# Designing a minibinder for a MoaD/ThiS family protein

This site asks a binder to handle several kinds of chemistry at once: an exposed hydrophobic patch, a rim of mixed charges, and a C-terminal tail ending in glycines, which offer only backbone to hold. The target is a MoaD/ThiS family protein from Eubacteriales, possibly one domain of it.

Target sequence: MALIRFLAPFNKITKVDSLQLDVKSIREMAGELVNIFGKEMDVILNKEGELSPGIVILVNRRNAHTLKGADTVLQEDSEVIIVPYIYGG

Starting minibinder, 88 residues: SLSLREKAEILKEKLKDKPFAKVSYDSKKGRIRVDVRKKDGILRLTAVRRKDGLIFNGPFVEAESEDDVDILLNVFVDHVIRKVDKAQ

The predicted pose of the binder on its target:
């Protein structure tokens, strides 16, 4: 299972700091997070189904946009960190 | 903390041969500042350490542990490097 870790403010939505999920991609993870936590977690993907510019996703400490974005494959022991975009305003 | 100083030194080393980018660290303010000279002005990128998080050019970003601070600072370092690379 992949370990999904939520930095603030996302851990305020989920009310947990981390969760293990049986998901095989960031896209699948994004759908499952909405299933579990509701519409407030509908922030990972934009309307085009690509990673939202308002969020940073780290897969094993690498930014997912340097990988395959939403189609980045997750392995059994993958760590995914959901991080707020730091230059928003 | 020492994490902020260490990230400033990483940036100085990574940007050593980019004369249009200047990294400074202010230990009193707990601030990293990177100034990137561009044709139409200076792009300024800052990270300021506070008790419960970091300020990045204005918005406060909460960090609930030292590991969270380190993660956010690594995101900042990557962001700076990308902006400098695009500016050359």
């Amino acid at each position: 299972m992949a370990l999904i870790r939520f930095l603030a403010p996302f851990n305020k939505i989920t009310k947990v700091d981390s969760l293990q999920l049986d998901v095989k991609s960031i896209r699948e993870m994004a759908g499952e997070l909405v299933n579990i936590f509701g519409k407030e977690m509908d922030v990972i993907l934009n309307k085009e189904g690509e990673l939202s510019p308002g969020i940073v996703i780290l897969v094993n400490r690498r930014n997912a946009h340097t990988l395959k974005g939403a189609d980045t494959v997750l392995q059994e022991d993958s760590e995914v960190i959901i991080v707020p975009y730091i230059y928003g305003g | 903390s020492l994490s902020l100083r260490e990230k400033a030194e990483i940036l100085k080393e990574k940007l050593k041969d980019k004369p249009f980018a200047k990294v400074s660290y202010d230990s009193k303010k707990g601030r990293i500042r990177v100034d990137v000279r561009k044709k139409d002005g200076i792009l300024r990128l800052t990270a300021v350490r506070r008790k419960d998080g970091l300020i990045f050019n204005g918005p406060f970003v909460e960090a609930e542990s030292e590991d969270d601070v380190d993660i956010l600072l690594n995101v900042f370092v990557d962001h700076v490097i990308r902006k400098v690379d695009k500016a050359q």

Nothing here is measured: the structures are predicted, and each outcome reflects a model's assessment of the interface.

At the start, binder helix 2 covers the target's hydrophobic L7, V56, L58 and I81. Binder acids face the target's R5 and K12, while strands 3 and 4 meet its tail around I86 and Y87.

## Helix 2 and neighboring strand 4

The first variant, F56M with D68Y, is far less likely to bind, by the model. Binder F56 in strand 4 had packed against target I86 and Y87, and D68 in helix 2 had paired with target R5 and touched L7. Tyrosine gives up that charge pairing, but no reliable pose emerges to show which mutation matters.

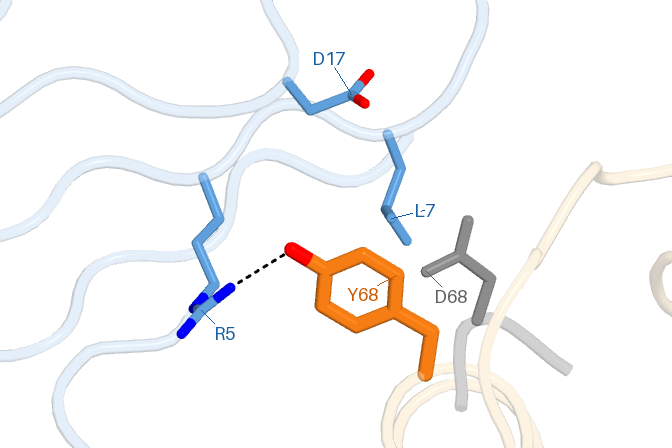
D68Y near target R5, L7 and D17, with the old side chain gray, the new one orange and target residues blue. Only one of the repeated predictions is pictured each time, with dashes for its possible hydrogen bonds; the description keeps to bonds found in a majority of the models.

I71V with F76M, both in helix 2, ranks worse. The shorter valine keeps target I81 but loses L7 and R61, while methionine keeps Y87 but loses I86. Thinner hydrophobic packing is a plausible cause.

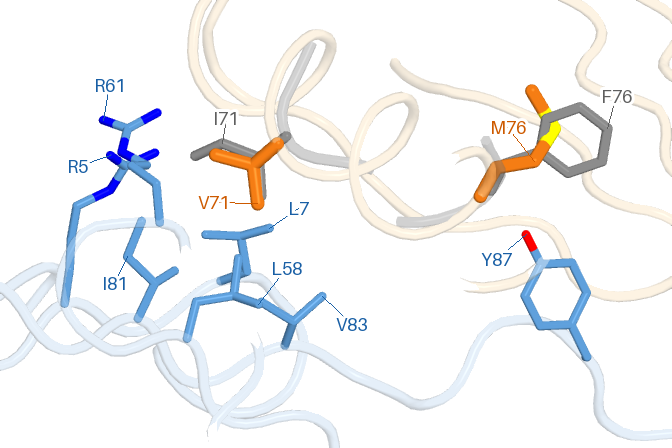
I71V and F76M with target L7, R61, I81 and Y87.

## The binder's sheet and the target's tail

L45F with F56L comes out ahead in the prediction and becomes the running best. In strand 3, binder position 45 moves from target Y87 to G88 and G89, where a flat ring can plausibly lie against exposed backbone. Binder L56 retains only I86.

Nearby, binder L43 reaches target G89, and N57 hydrogen-bonds to the Y87 backbone and packs against G88. Binder T46 and F76 lose their Y87 contacts. The pair seems to shift the grip toward the tail's tip.

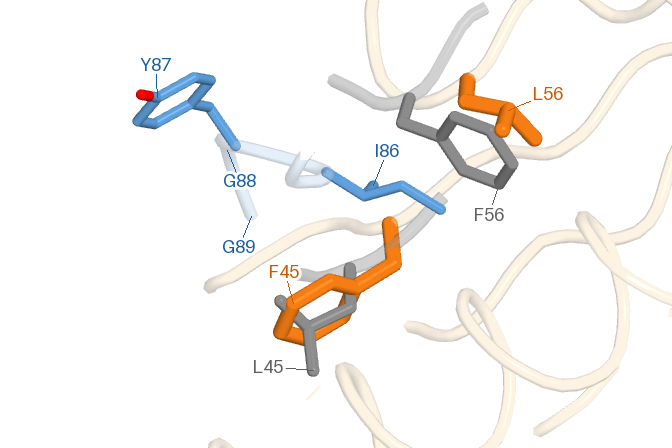
F56L and L45F beside target I86 through G89.

N57S with R82K is expected to hurt considerably. In the binder's loop, serine preserves the hydrogen bond to target Y87 but no longer packs against G88. R82 in helix 2 only grazed target N63, and lysine makes no lasting contact. These small changes hardly account for so large a drop.

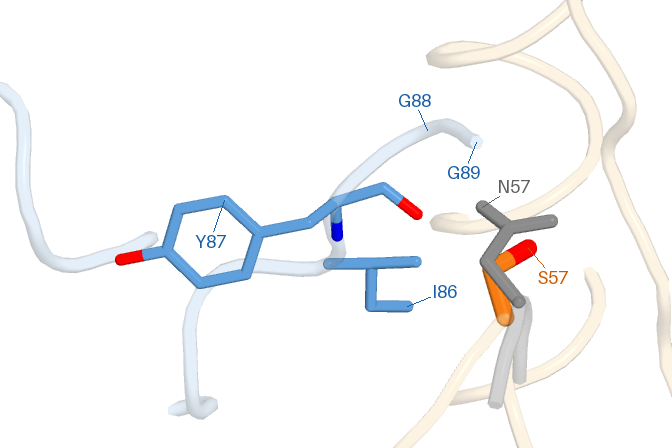
N57S alongside target Y87 and G88.

The prediction puts L43Y with D67N behind the running best. Tyrosine in strand 3 touches target G89, as leucine did. In helix 2, D67 had formed salt bridges with target R5 and R61, which neutral asparagine merely brushes, so the lost charge is the likelier explanation.

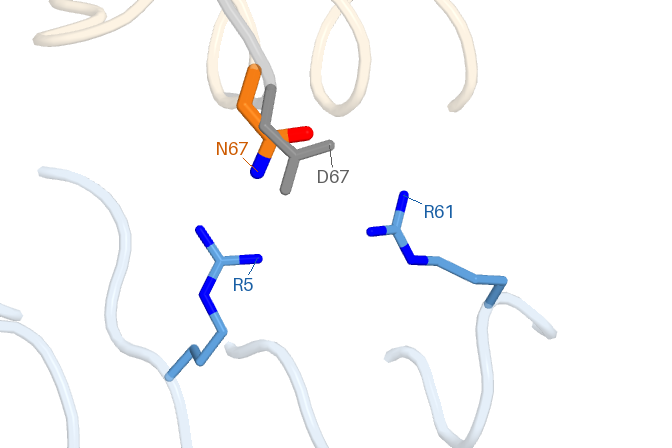
D67N facing target R5 and R61.

F45L with F60G ranks much worse. Leucine loses the ring's hold on target G88 and G89, and binder N57, E62 and I71 also shed packing contacts. Binder F60 had no lasting target contact, but glycine there could destabilize strand 5, so either mutation may contribute.

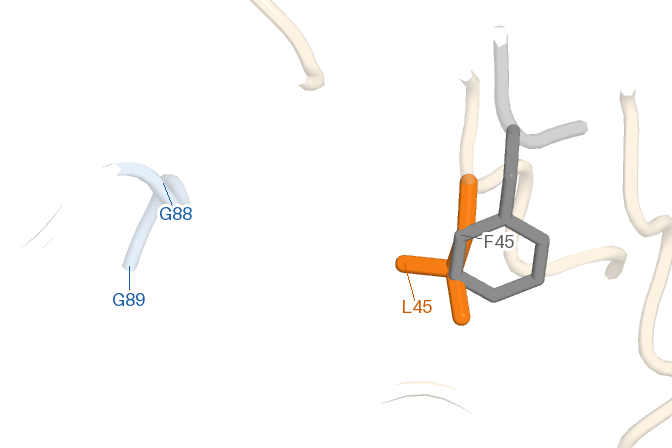
F45L next to target G88 and G89.

## The charged rim

E64K with I71V is predicted to improve binding, and both mutations join the running best. Binder loop residue E64 had hydrogen-bonded to target N11 and paired with K12, but sat near the like-charged D17. Lysine trades those contacts for a salt bridge with D17. Binder V71 again keeps only I81, and E62 loses target A8.

Since I71V also appeared in a variant that fell behind, the charge reversal is the more plausible source of the gain, though it is never tested alone.

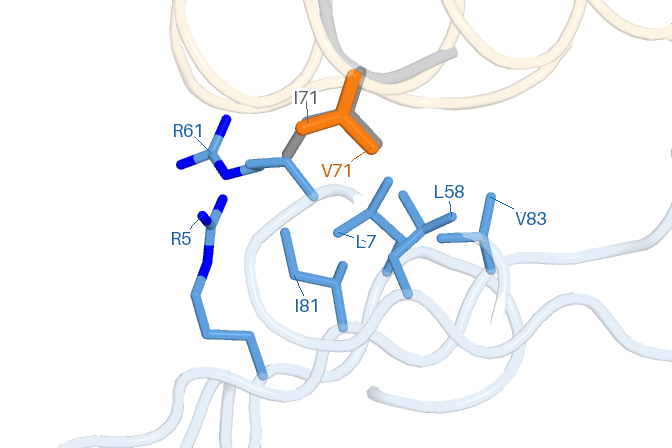
I71V among target L7, L58, R61 and I81.

## Around target I86 and the terminal glycines

L56K with N57V falls far behind in the prediction. Lysine abandons target I86, while valine touches I86 but cannot make asparagine's side-chain hydrogen bond to Y87. The pose shifts, bringing new tail contacts but separating binder L43 and F45 from target G89, and binder E62 from target K12. The polarity of both new side chains seems poorly matched to this site.

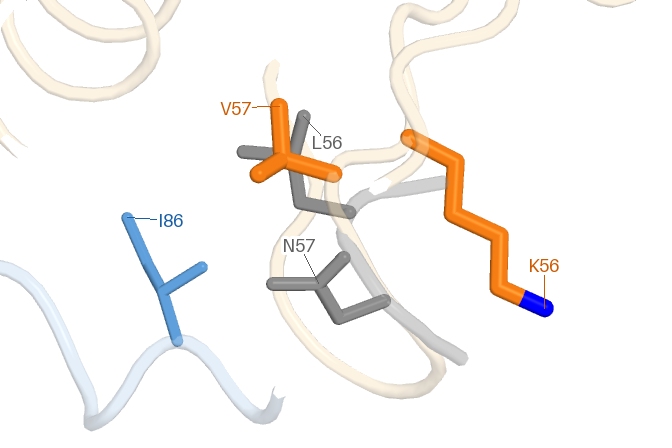
N57V and L56K near target I86, with the old binder laid onto the new pose.

By the model, R44A with L56R is much less likely to bind. Binder R44 in strand 3 only skimmed target G89, and alanine has no stable contact. R56 keeps target I86 and adds a hydrogen bond to the P84 backbone, but binder N57 loses G88. Placing a charge against hydrophobic I86 may cost more than the new bond returns.

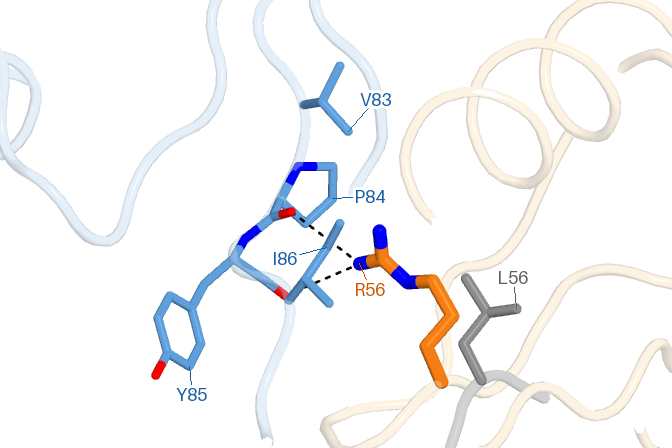
L56R beside target P84 and I86.

F45L with V75I is predicted to impair binding severely. Leucine scarcely reaches the target's terminal glycines. In helix 2, isoleucine keeps target I86 and exchanges V56 for L58 and V83, while binder H79 loses its hydrogen bond to the I86 backbone. A looser hold on the tail could explain the result.

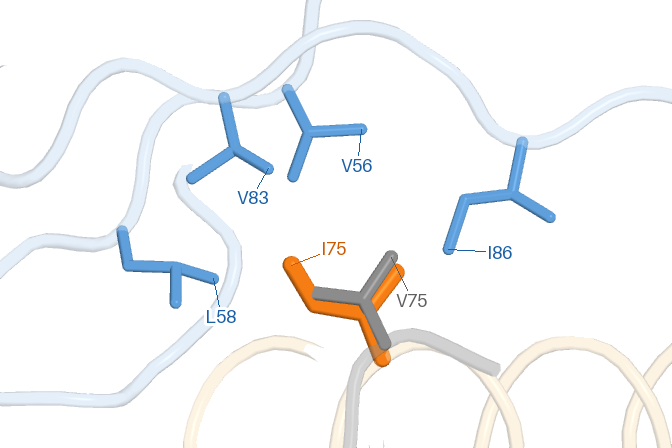
V75I among target V56, L58, V83 and I86.

N57D with H79S also ranks far worse. Aspartate loses target Y87 and G88. Serine in helix 2 still touches I86, but lacks histidine's hydrogen bonds to the I86 and G88 backbone. The pose moves, and binder E62 and K64 lose their salt bridges, suggesting that the tail contacts help position the whole binder.

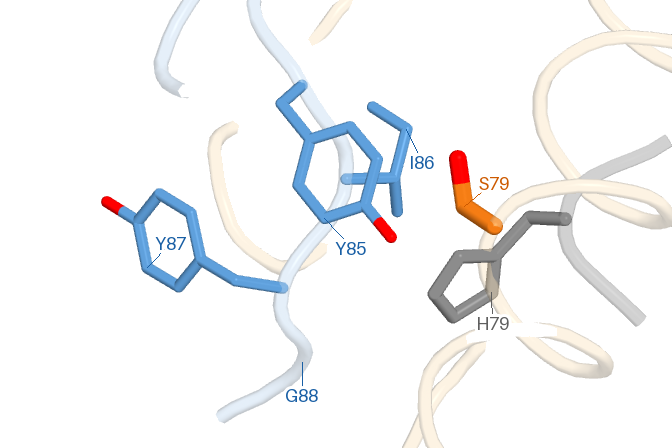
H79S with target Y85 through G88.

The model expects F45M with L56Y to hurt greatly. Flexible methionine does not settle on target G88 and G89, although tyrosine maintains packing against I86. Binder K64 loses target D17, and H79 loses its bond to the I86 backbone. Hydrophobicity alone appears insufficient at position 45.

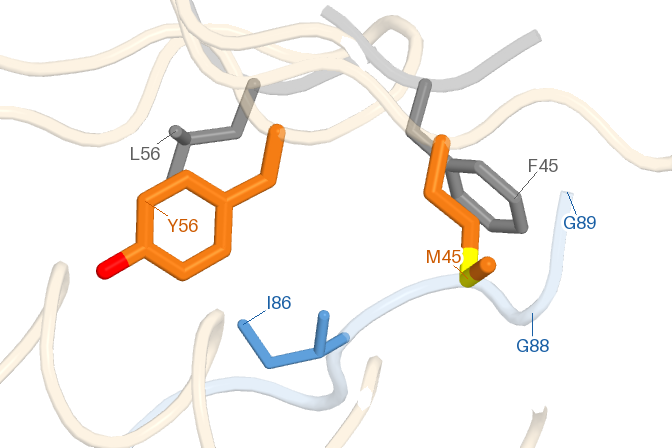
L56Y and F45M near target I86, G88 and G89.

## The hydrophobic patch and its borders

E62Q with V75Y comes out far behind. Binder E62 in strand 5 had paired with target K12, and V75 had nestled against target V56 and I86. Lost charge and crowding by tyrosine are both plausible causes, but the pose is too uncertain to tell.

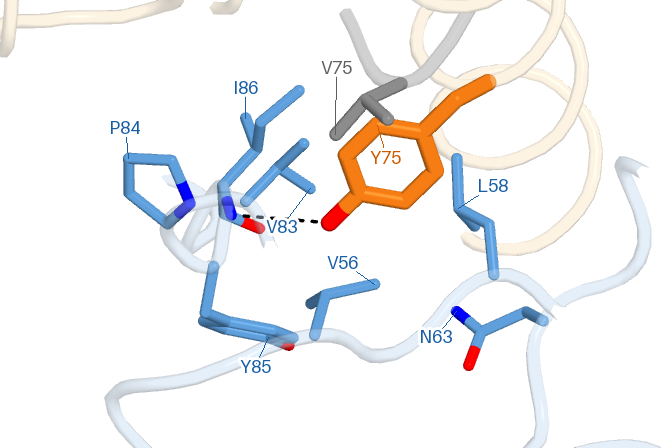
V75Y with target V56, L58, V83 and I86.

K64F with V71T is far less likely to bind in the prediction. Phenylalanine cannot reproduce the salt bridge to target D17, and threonine brings a hydroxyl to the spot where valine met hydrophobic target I81. Again, the model finds no dependable arrangement.

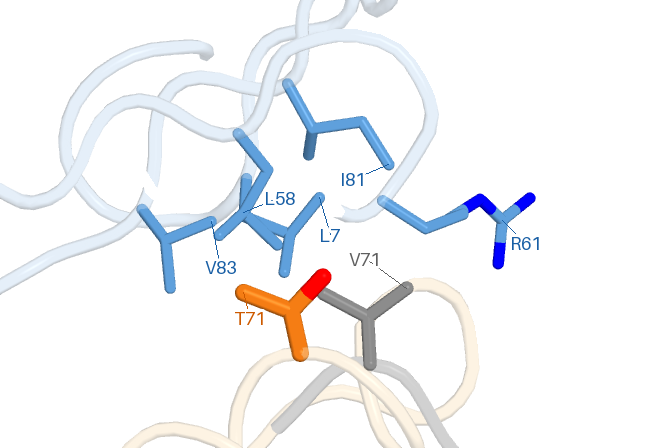
V71T near target L7, L58 and I81, with the variant laid onto the earlier design's pose.

## The tail and its junction with the patch

N57D with F76Y ranks worse. Aspartate hydrogen-bonds to target Y87 but loses G88. Binder F76 had only grazed target I86, whereas tyrosine packs along Y85 through Y87 and bonds to the P84 and I86 backbone. Binder H79 gives up its I86 backbone bond and gains one to Y85. The added contacts may not repay the disturbance of existing ones.

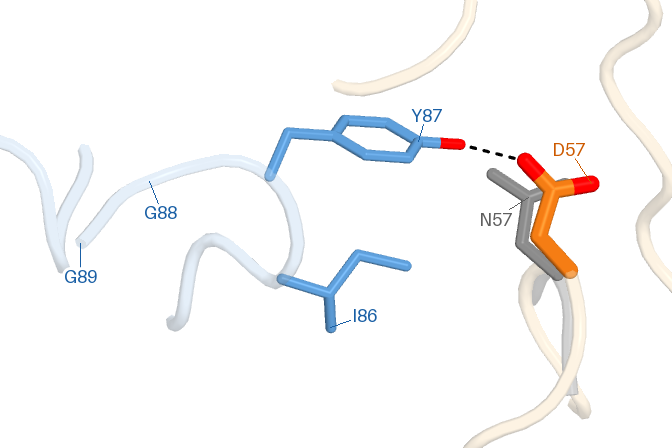
N57D beside target I86 through G89.

F45L with N57E is expected to impair binding sharply, and yields no trustworthy pose. It removes both the ring against the target's glycines and the amide bonded to the Y87 backbone. Unlike asparagine, charged glutamate cannot donate a side-chain hydrogen bond, which may matter beside exposed backbone.

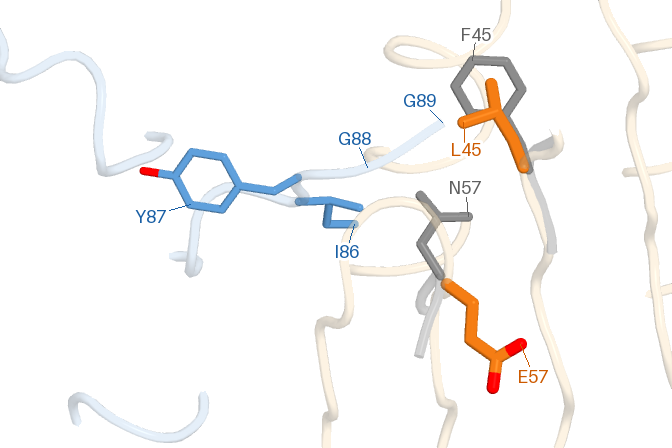
N57E and F45L near target I86 through G89, with the variant laid onto the earlier design's pose.

F45W with L72Y comes out behind in the prediction. Tryptophan keeps both target glycines and bonds to the G88 backbone. In helix 2, tyrosine retains target L7, adds V83 and P84, and bonds to the A8 backbone. Binder H79 loses its bond to target G88, but otherwise the contacts offer little explanation for the decline.

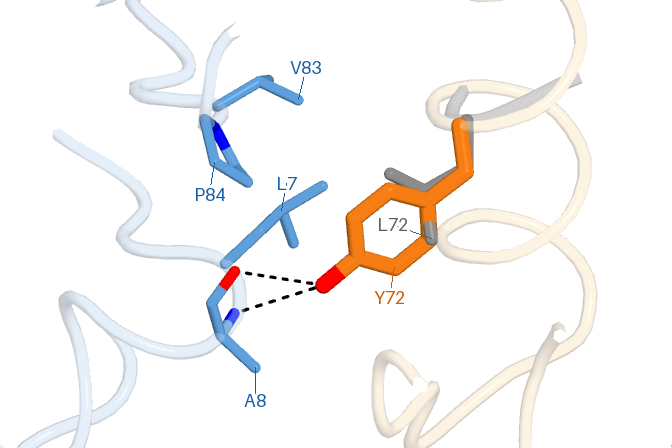
L72Y among target L7, A8, V83 and P84.

## What this target wants

The best design carries L45F, F56L, E64K and I71V. It ranks far better than the start and has a confidently predicted interface.

Final sequence: SLSLREKAEILKEKLKDKPFAKVSYDSKKGRIRVDVRKKDGILRFTAVRRKDGLILNGPFVEAKSEDDVDVLLNVFVDHVIRKVDKAQ

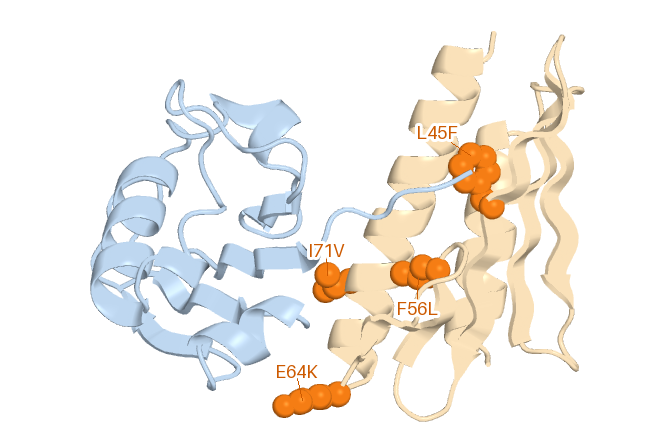
The final complex, with the target pale blue, the binder pale orange and side chains that differ from the start as orange spheres.

Because the mutations come in pairs, individual preferences remain inferences. Along the target's tail, the predictions favor binder F45 against G88 and G89, supported by L43, and uncharged L56 against I86. Binder N57 and H79 supply hydrogen bonds to the tail's backbone.

On the target's hydrophobic patch, they favor modest aliphatic side chains: binder V71 against I81, L72 against L7, and V75 against V56 and I86. Around the rim, they favor complementary charges, with binder D67 and D68 facing target R5 and R61, binder E62 facing target K12, and binder K64 facing target D17.

The predictions argue against neutralizing those charges, putting a positive charge at binder position 56, or replacing F45 or N57. Larger side chains that add contacts also deserve caution when they disturb the hold on the tail's backbone.